Engineering a minibinder against a Bradyrhizobium glycosyltransferase

The starting design is a 63-residue minibinder that rests mainly on its second helix against a WecB/TagA/CpsF family glycosyltransferase from Bradyrhizobium. All structures and binding outcomes here come from computation, not experiment.

Target sequence: MPHPVGQLVDIGGVSVLSSDIEEFVARFDASMAAQQPMKVAFLNANLFNFTRSDPFVLHILREFTVLNDGVGLNLASAILKGAVFPANMNGTDLIPAVLSMTTHRLRIFLVGSRPSSVQRASEVIAAMWPRHTIVGCQDGYYEQAEEDEIVERIKSSNPDLVLVGLGNPRQEVWIAKHIPYACPRGFAVGGLFDFVSGAVPRAPAVLRALSLEWLFRLLYEPLRLWRRYLLGIPVFIARVTGEALGRATRWGKRIWP

Starting binder: MTKEEYEEAKKALFQYAEENPGEKSSLFLVYDFIFDRGYNGLDDMSEEDLEKLLDEFEEYRNR

In silico complex, binder last:
């Protein structure tokens, strides 16, 4: 039995929303209609690992709508909670679904990736969803001293949604820091711009259905991703297993957020 | 710096942010320092950069 849609599930101190595309789009549309801020992050093994090593990352995610991303998160859920999530809510599939299904015309700002990738991603999005407006883009290769000026430029463009593809955990920290000031809604989208621009291919649908996209990505970009998958996945599994074994033990003396 | 001292410093930074919600900006300055130097978090930092960061944070906190 998967987790019920609409409920929060605690995975290692992170409250993860059990959802599907239709339920999430309804929440997005409600945020628009009620003029309420929305911070969205996608919890995968990589981000989970940062929540273990870095208490600040765990802390800021309390302010986010957190969605499950990938087979590793389902594995963690099965081990820790005895159930899986009803859908894989990864941002690479979810963002296009939101843009297609929302009842609102959106003003969208893109932040992150290389200059050519974010520029190309903005062109592709504008062409695919012409009812939405891309109000600007910013690559992720700026000095931190420039960030305040960039944020003021974003705010001045009056966006409804900022898509932030700066990688873990920088994108989540950025959203925690600047949403809702720069924009009411911010989504931590990871590598979305690289996929949308065509700079990095998506795994074929068969491999995605078999939960093998991670392997396809590793084979395509081994120098970039080997630490994440060959070191990060074993660390992730060890941490999840350790938490499962420790659940029978009271943690009264541990400080846990 | 020892591993124990490092873990205590991390806990103190986190507790400061929880106790001072309007002071979340001080932890964001910490992460500006981290990201500017190409790190992804405190665990990635050289001991030299970490000590400099902790000194700067302590100076800021005592303003």
């Amino acid at each position: 039995m998967p987790h019920p849609v609409g409920q929060l599930v605690d995975i290692g101190g992170v409250s993860v929303l059990s959802s599907d595309i239709e339920e999430f789009v309804a929440r997005f549309d409600a945020s628009m209609a009620a003029q309420q801020p929305m911070k969205v992050a996608f919890l995968n093994a990589n981000l989970f690992n940062f929540t273990r090593s870095d208490p600040f990352v765990l802390h800021i995610l309390r302010e986010f709508t957190v969605l499950n991303d990938g087979v590793g998160l389902n594995l963690a859920s099965a081990i820790l909670k005895g159930a899986v999530f009803p859908a894989n809510m990864n941002g690479t599939d979810l963002i296009p679904a939101v843009l297609s299904m929302t009842t609102h015309r959106l003003r969208i700002f893109l932040v992150g990736s290389r200059p050519s990738s974010v520029q190309r991603a903005s062109e592709v999005i504008a062409a695919m969803w012409p009812r939405h407006t891309i109000v600007g883009c910013q690559d992720g290769y700026y000095e931190q001293a420039e960030e305040d000026e960039i944020v003021e430029r974003i705010k001045s463009s009056n966006p409804d949604l900022v898509l932030v593809g700066l990688g873990n955990p920088r994108q989540e920290v950025w959203i925690a820091k600047h949403i809702p000031y720069a924009c009411p809604r911010g989504f931590a989208v990871g590598g979305l711009f690289d996929f949308v621009s065509g700079a990095v291919p998506r795994a074929p649908a068969v491999l995605r259905a078999l939960s093998l996209e991670w392997l396809f990505r590793l084979l395509y970009e081994p120098l970039r991703l080997w630490r994440r998958y060959l070191l990060g996945i074993p660390v992730f599994i060890a941490r999840v297993t350790g938490e499962a074994l420790g659940r029978a033990t009271r943690w009264g003396k541990r400080i846990w957020p | 710096m020892t591993k124990e001292e490092y873990e205590e410093a991390k806990k103190a930074l986190f507790q400061y942010a929880e106790e001072n919600p309007g002071e979340k900006s001080s932890l964001f300055l910490v992460y500006d320092f981290i990201f500017d130097r190409g790190y992804n978090g405190l665990d990635d930092m050289s001991e030299e950069d970490l000590e400099k960061l902790l000194d700067e944070f302590e100076e800021y906190r005592n303003r």

On the binder's second helix, L27, F28 and Y31 gather around target F56, and F35 lies against target Q144, P169, R170 and V173. Binder K24 and D32 form salt bridges with target E63 and K177. From the first helix, K10 hydrogen-bonds to the backbone of target S53, and F14 covers target P55 and F56. Each mutant is made from the best design so far, called the baseline, and compared with it.

The loop edit L42I is predicted to be harmless, ranking about the same. Leucine and isoleucine both only graze target D54, so moving the branch point changes little. The baseline keeps leucine.

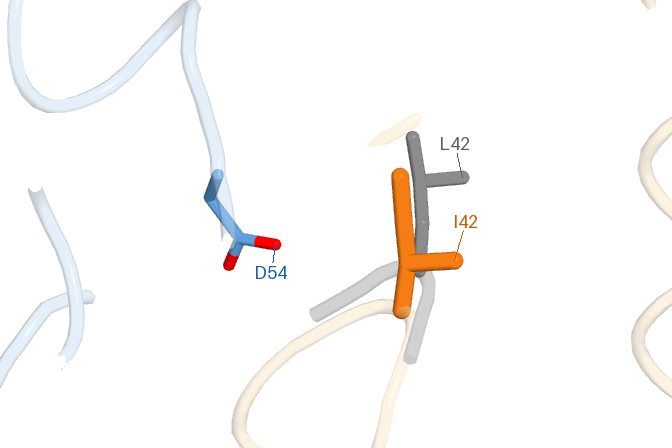
L42I beside target D54, with the old side chain gray, the new one orange and target residues blue. These views use one predicted model apiece and draw its polar contacts as dashes; some don't hold up in repeat predictions, and the text doesn't count them.

F14R/E18N, on the first helix, is predicted to strengthen binding greatly. Arginine gives up phenylalanine's contact with target F56 but still lies on P55, and it hydrogen-bonds to the S53 backbone, which binder K10 no longer does. N18 reaches target P55, whereas glutamate had no stable partner. Binder P21 also gains target H59, while Y31 loses target V173. Arginine's long stem and polar tip plausibly suit a proline beside an exposed backbone, but the gain belongs to the pair. Both edits enter the baseline.

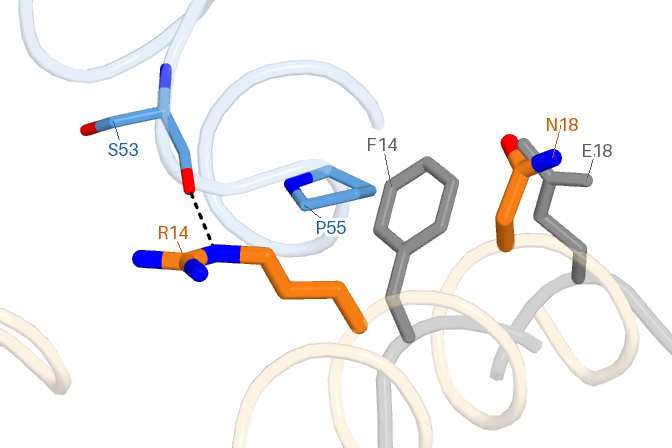
F14R/E18N with target S53 and P55, the old binder superimposed on the new pose.

L27M/F35D ranks far lower, and no reliable bound arrangement emerges. In the baseline, L27 touches target F56, and F35 covers target P169, R170 and V173. Aspartate might seem a partner for R170, but it is short and costly to bury, and cannot replace a ring's nonpolar surface. The methionine may contribute too.

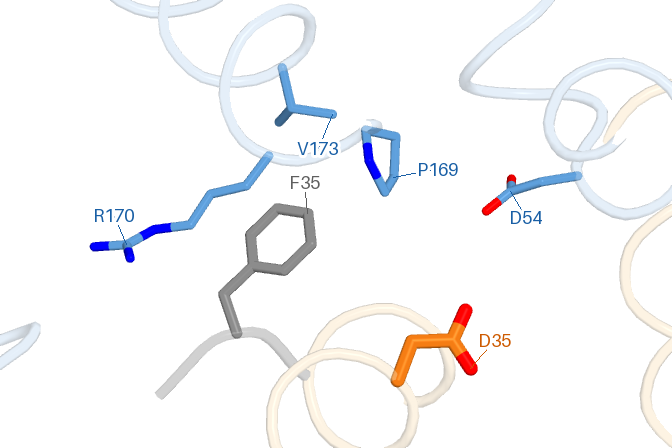
F35D near target D54, P169, R170 and V173, overlaid on the baseline pose.

Predicted affinity is much lower for R14S/F35M, whose placement on the target is uncertain. Serine is probably too short to repeat arginine's contacts with target S53 and P55, and methionine keeps position 35 nonpolar but lacks a flat, rigid face. Either could be responsible.

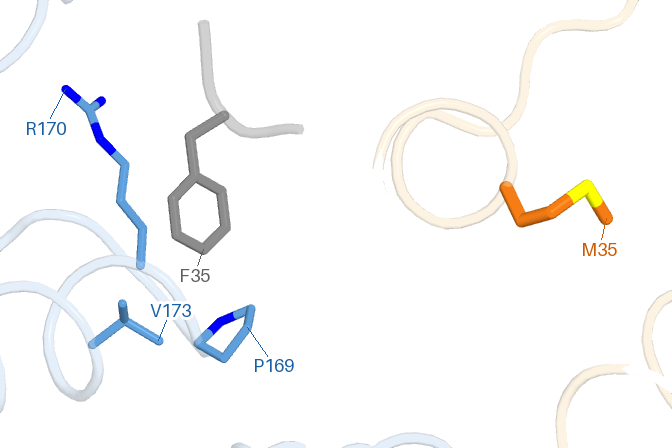
F35M with target P169, R170 and V173, overlaid on the baseline pose.

N40K, in a binder loop, is predicted to weaken binding sharply. Lysine touches target F50 as asparagine did, but the binder shifts, bringing R14 against target S53 and Y31 against target V57. The longer, charged side chain may be hard to accommodate in the original position.

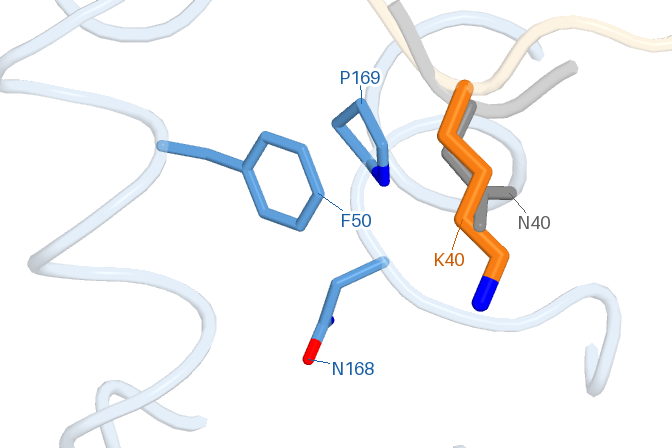
N40K among target F50, N168 and P169.

With L27Y, the design ranks far lower. Tyrosine still meets target F56, and binder Y31 regains target V173, so the contacts offer no clear explanation. A bulky ring with a hydroxyl may simply fit beside F56 less well than leucine.

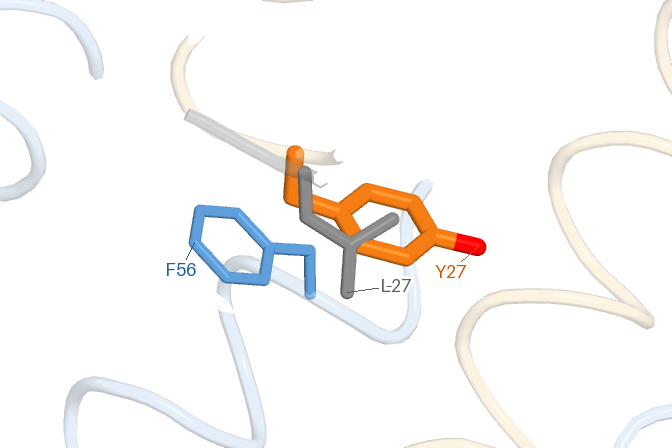
L27Y next to target F56.

F35Y is predicted to be very harmful. The ring stays on target R170 and V173 but leaves P169, and binder D32 and D36 both lose their hydrogen bonds to target Q144. Since the only addition is a hydroxyl, the site appears to have little room for it, and the disturbance spreads to neighbors on the helix.

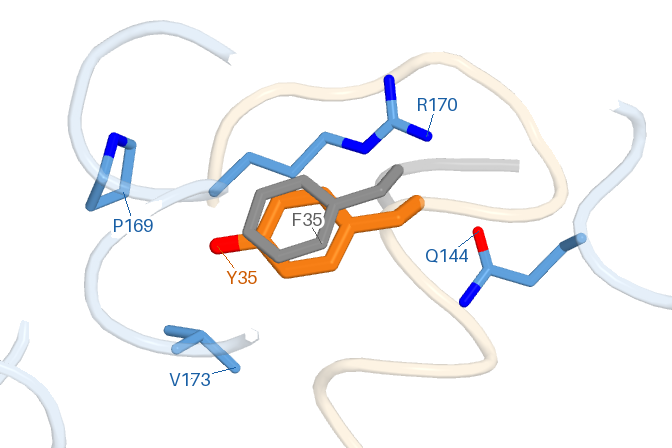
F35Y with target Q144, P169, R170 and V173.

N18L raises predicted affinity by a wide margin. Asparagine touched only target P55; leucine keeps that contact and adds W256, near the target's C-terminus. The backbone of binder L42 also gains a hydrogen bond to target D54. Proline and tryptophan present largely nonpolar rings, which a leucine can probably cover more favorably than an amide can. L18 joins R14 in the baseline.

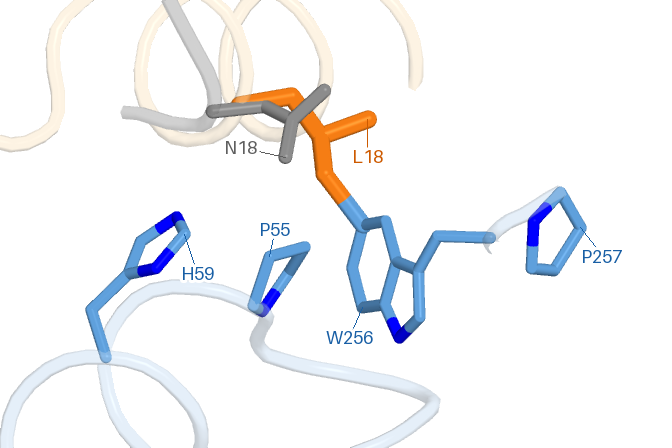
N18L among target P55, H59, W256 and P257.

F35Y, now made on the baseline containing L18, again ranks far lower. This time the model cannot place the binder with confidence. Leucine at 18 evidently does not compensate for altering the ring that covers target P169, R170 and V173.

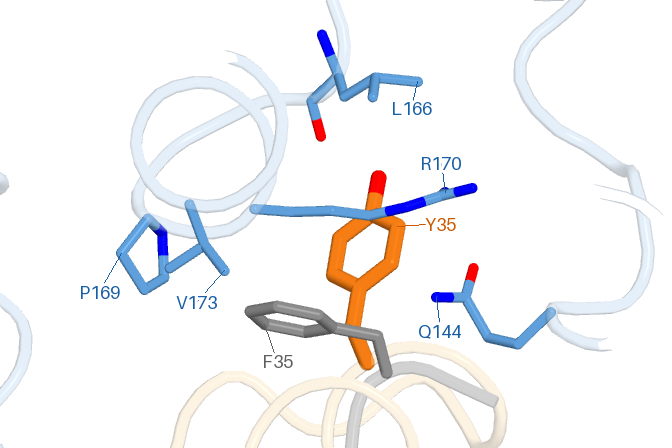
F35Y near target Q144, L166, P169, R170 and V173, overlaid on the baseline pose.

R14Y/F28Q is predicted to weaken binding severely and yields no dependable model of the complex. Tyrosine replaces the arginine that bonds to the backbone of target S53. Glutamine puts a polar amide where F28 spanned target F56, V173, A176 and K177. Both changes are plausible causes.

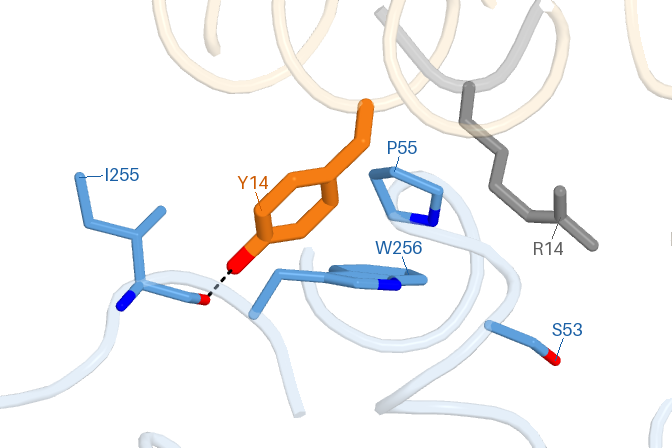
R14Y with target S53, P55, I255 and W256.

L18I/L27I ranks much lower. I18 retains target P55 but misses W256, while I27 still touches target F56. Binder Y31 loses its packing against target D54 and gains V173, binder N40 gains target P169, and the backbone bond from binder L42 to target D54 disappears. Isoleucine branches closer to the backbone than leucine, which may cost reach at 18, although the two edits cannot be separated.

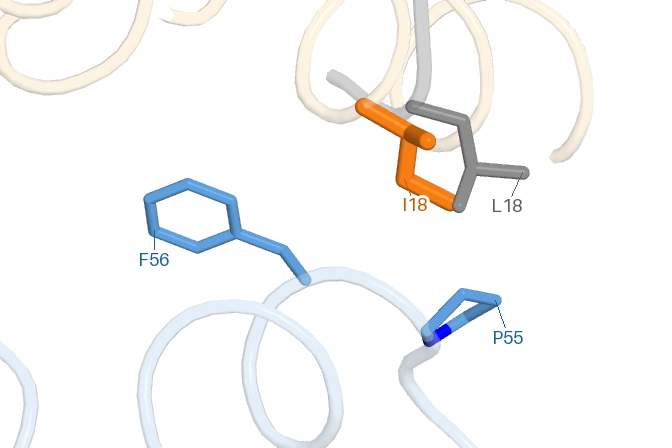
L18I with target P55 and F56, the old binder superimposed on the new pose.

For L27E/F28H, predicted affinity falls steeply, and the binder finds no convincing position. Both original residues lean on target F56. A carboxylate and a smaller, more polar ring probably make poor partners for that hydrophobic side chain.

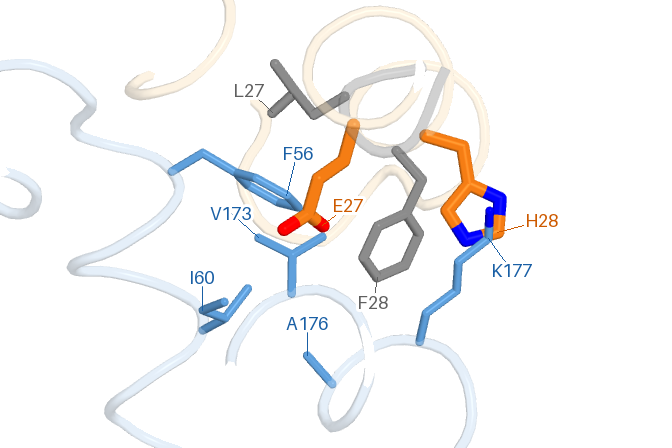
F28H and L27E near target F56, I60, V173, A176 and K177, overlaid on the baseline pose.

L18M/D32H is predicted to be strongly harmful. Methionine preserves the contacts with target P55 and W256. Histidine, however, only brushes target Q144, giving up aspartate's hydrogen bond to it and the salt bridge to target K177. Removing a negative charge near target E147 does not appear to make up for this. The contacts point toward position 32, though methionine is not cleared.

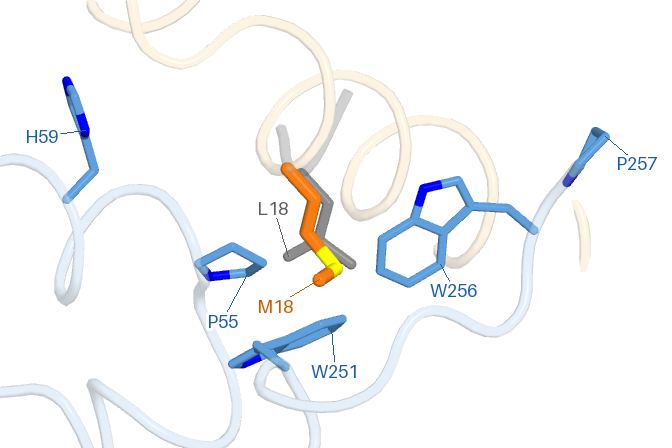
L18M among target P55, H59, W251, W256 and P257.

R14V ranks far lower and leaves the binding geometry unresolved. Valine is short and has no side-chain donor for the backbone of target S53; it is also a poorer helix former. As a single edit, it supports the inference that arginine itself matters here.

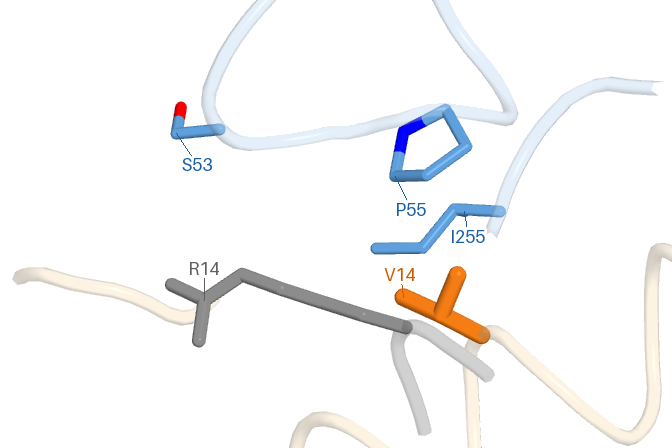
R14V with target S53, P55 and I255.

L27K/F35Y is predicted to weaken binding greatly, with no trustworthy placement of the binder. Lysine brings a charge to the position facing target F56. Yet F35Y alone already had a similar effect, so this mutant says little about lysine.

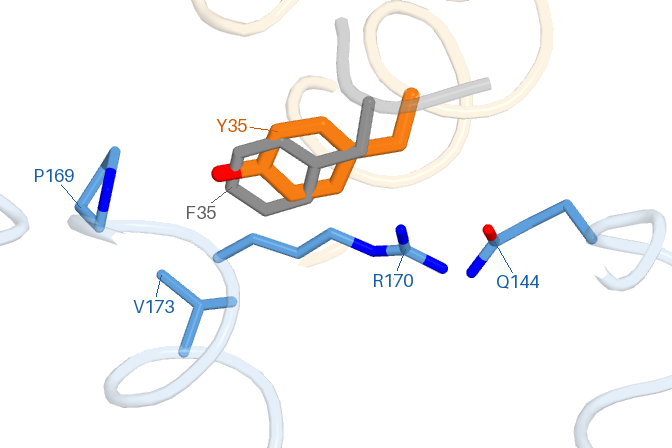
F35Y beside target Q144, P169, R170 and V173.

Predicted affinity is far lower for R14F/F28R, and its bound position is again in doubt. Restoring phenylalanine at 14 removes the hydrogen-bond donor for target S53, while arginine at 28 would bring a positive charge to a mostly nonpolar patch beside target K177. The starting design had a modelled interface with F14, which casts suspicion on F28R without isolating it.

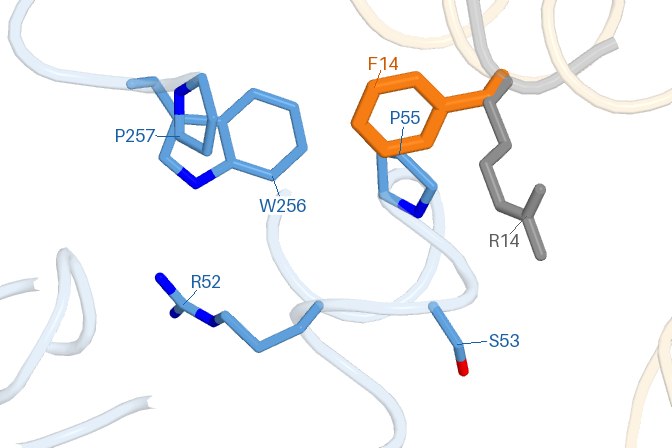
R14F near target R52, S53, P55, W256 and P257, overlaid on the baseline pose.

A17H, on the first helix, ranks much lower. Alanine makes only glancing contact with target P55 and F56, whereas histidine presses on F56 and the binder shifts. Binder Y31 gains target V173 and binder F35 gains target Q144, but P21 loses target H59. The small alanine probably lets the helix sit close, so light contact need not mean spare room.

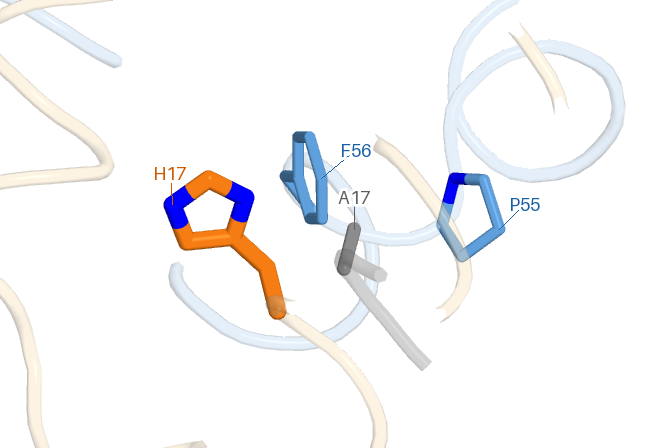
A17H with target P55 and F56.

The paired loop edits P21S/N40Q are predicted to be very harmful. S21 keeps proline's contact with target H59 and adds a backbone hydrogen bond to it. Q40 stays on target F50 and bonds to the N168 backbone. Binder Y31 gains target V173, while L42 loses its bond to target D54. These contacts do not readily explain the drop. Losing proline's rigidity or lengthening residue 40 may cost more than the new bonds return.

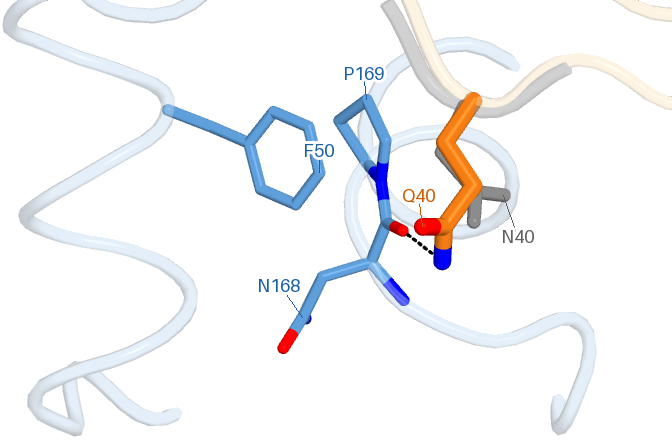
N40Q among target F50, N168 and P169.

The best design overall is the N18L mutant, which differs from the start by F14R/E18L. It ranks far higher than the starting design, and its interface is predicted with confidence.

Final binder: MTKEEYEEAKKALRQYALENPGEKSSLFLVYDFIFDRGYNGLDDMSEEDLEKLLDEFEEYRNR

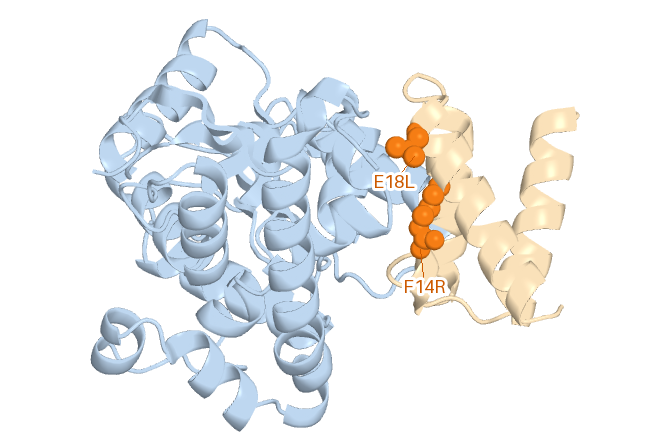
The final complex, with the target pale blue, the binder pale orange and side chains that differ from the start as orange spheres.

Against this target, the predictions favor a hydrophobic center with well-placed polar groups at its edge. Binder L27, F28 and Y31 surround target F56, and unmodified phenylalanine at 35 covers target P169, R170 and V173. On the first helix, they favor arginine at 14 for the backbone of target S53, a small residue at 17, and leucine at 18 to span target P55 and W256. Around these, the best model retains binder P21 on target H59, N40 on target F50, and the salt bridges from K24 and D32 to target E63 and K177.

The predictions argue against tyrosine at 27 or 35, valine at 14, added bulk at 17 and lysine at 40. Polar or charged replacements at 27 and 28 and the loss of D32 also fare poorly, though only in combination with other edits. An added contact is not enough to raise predicted affinity: several mutants gain one and still rank far lower.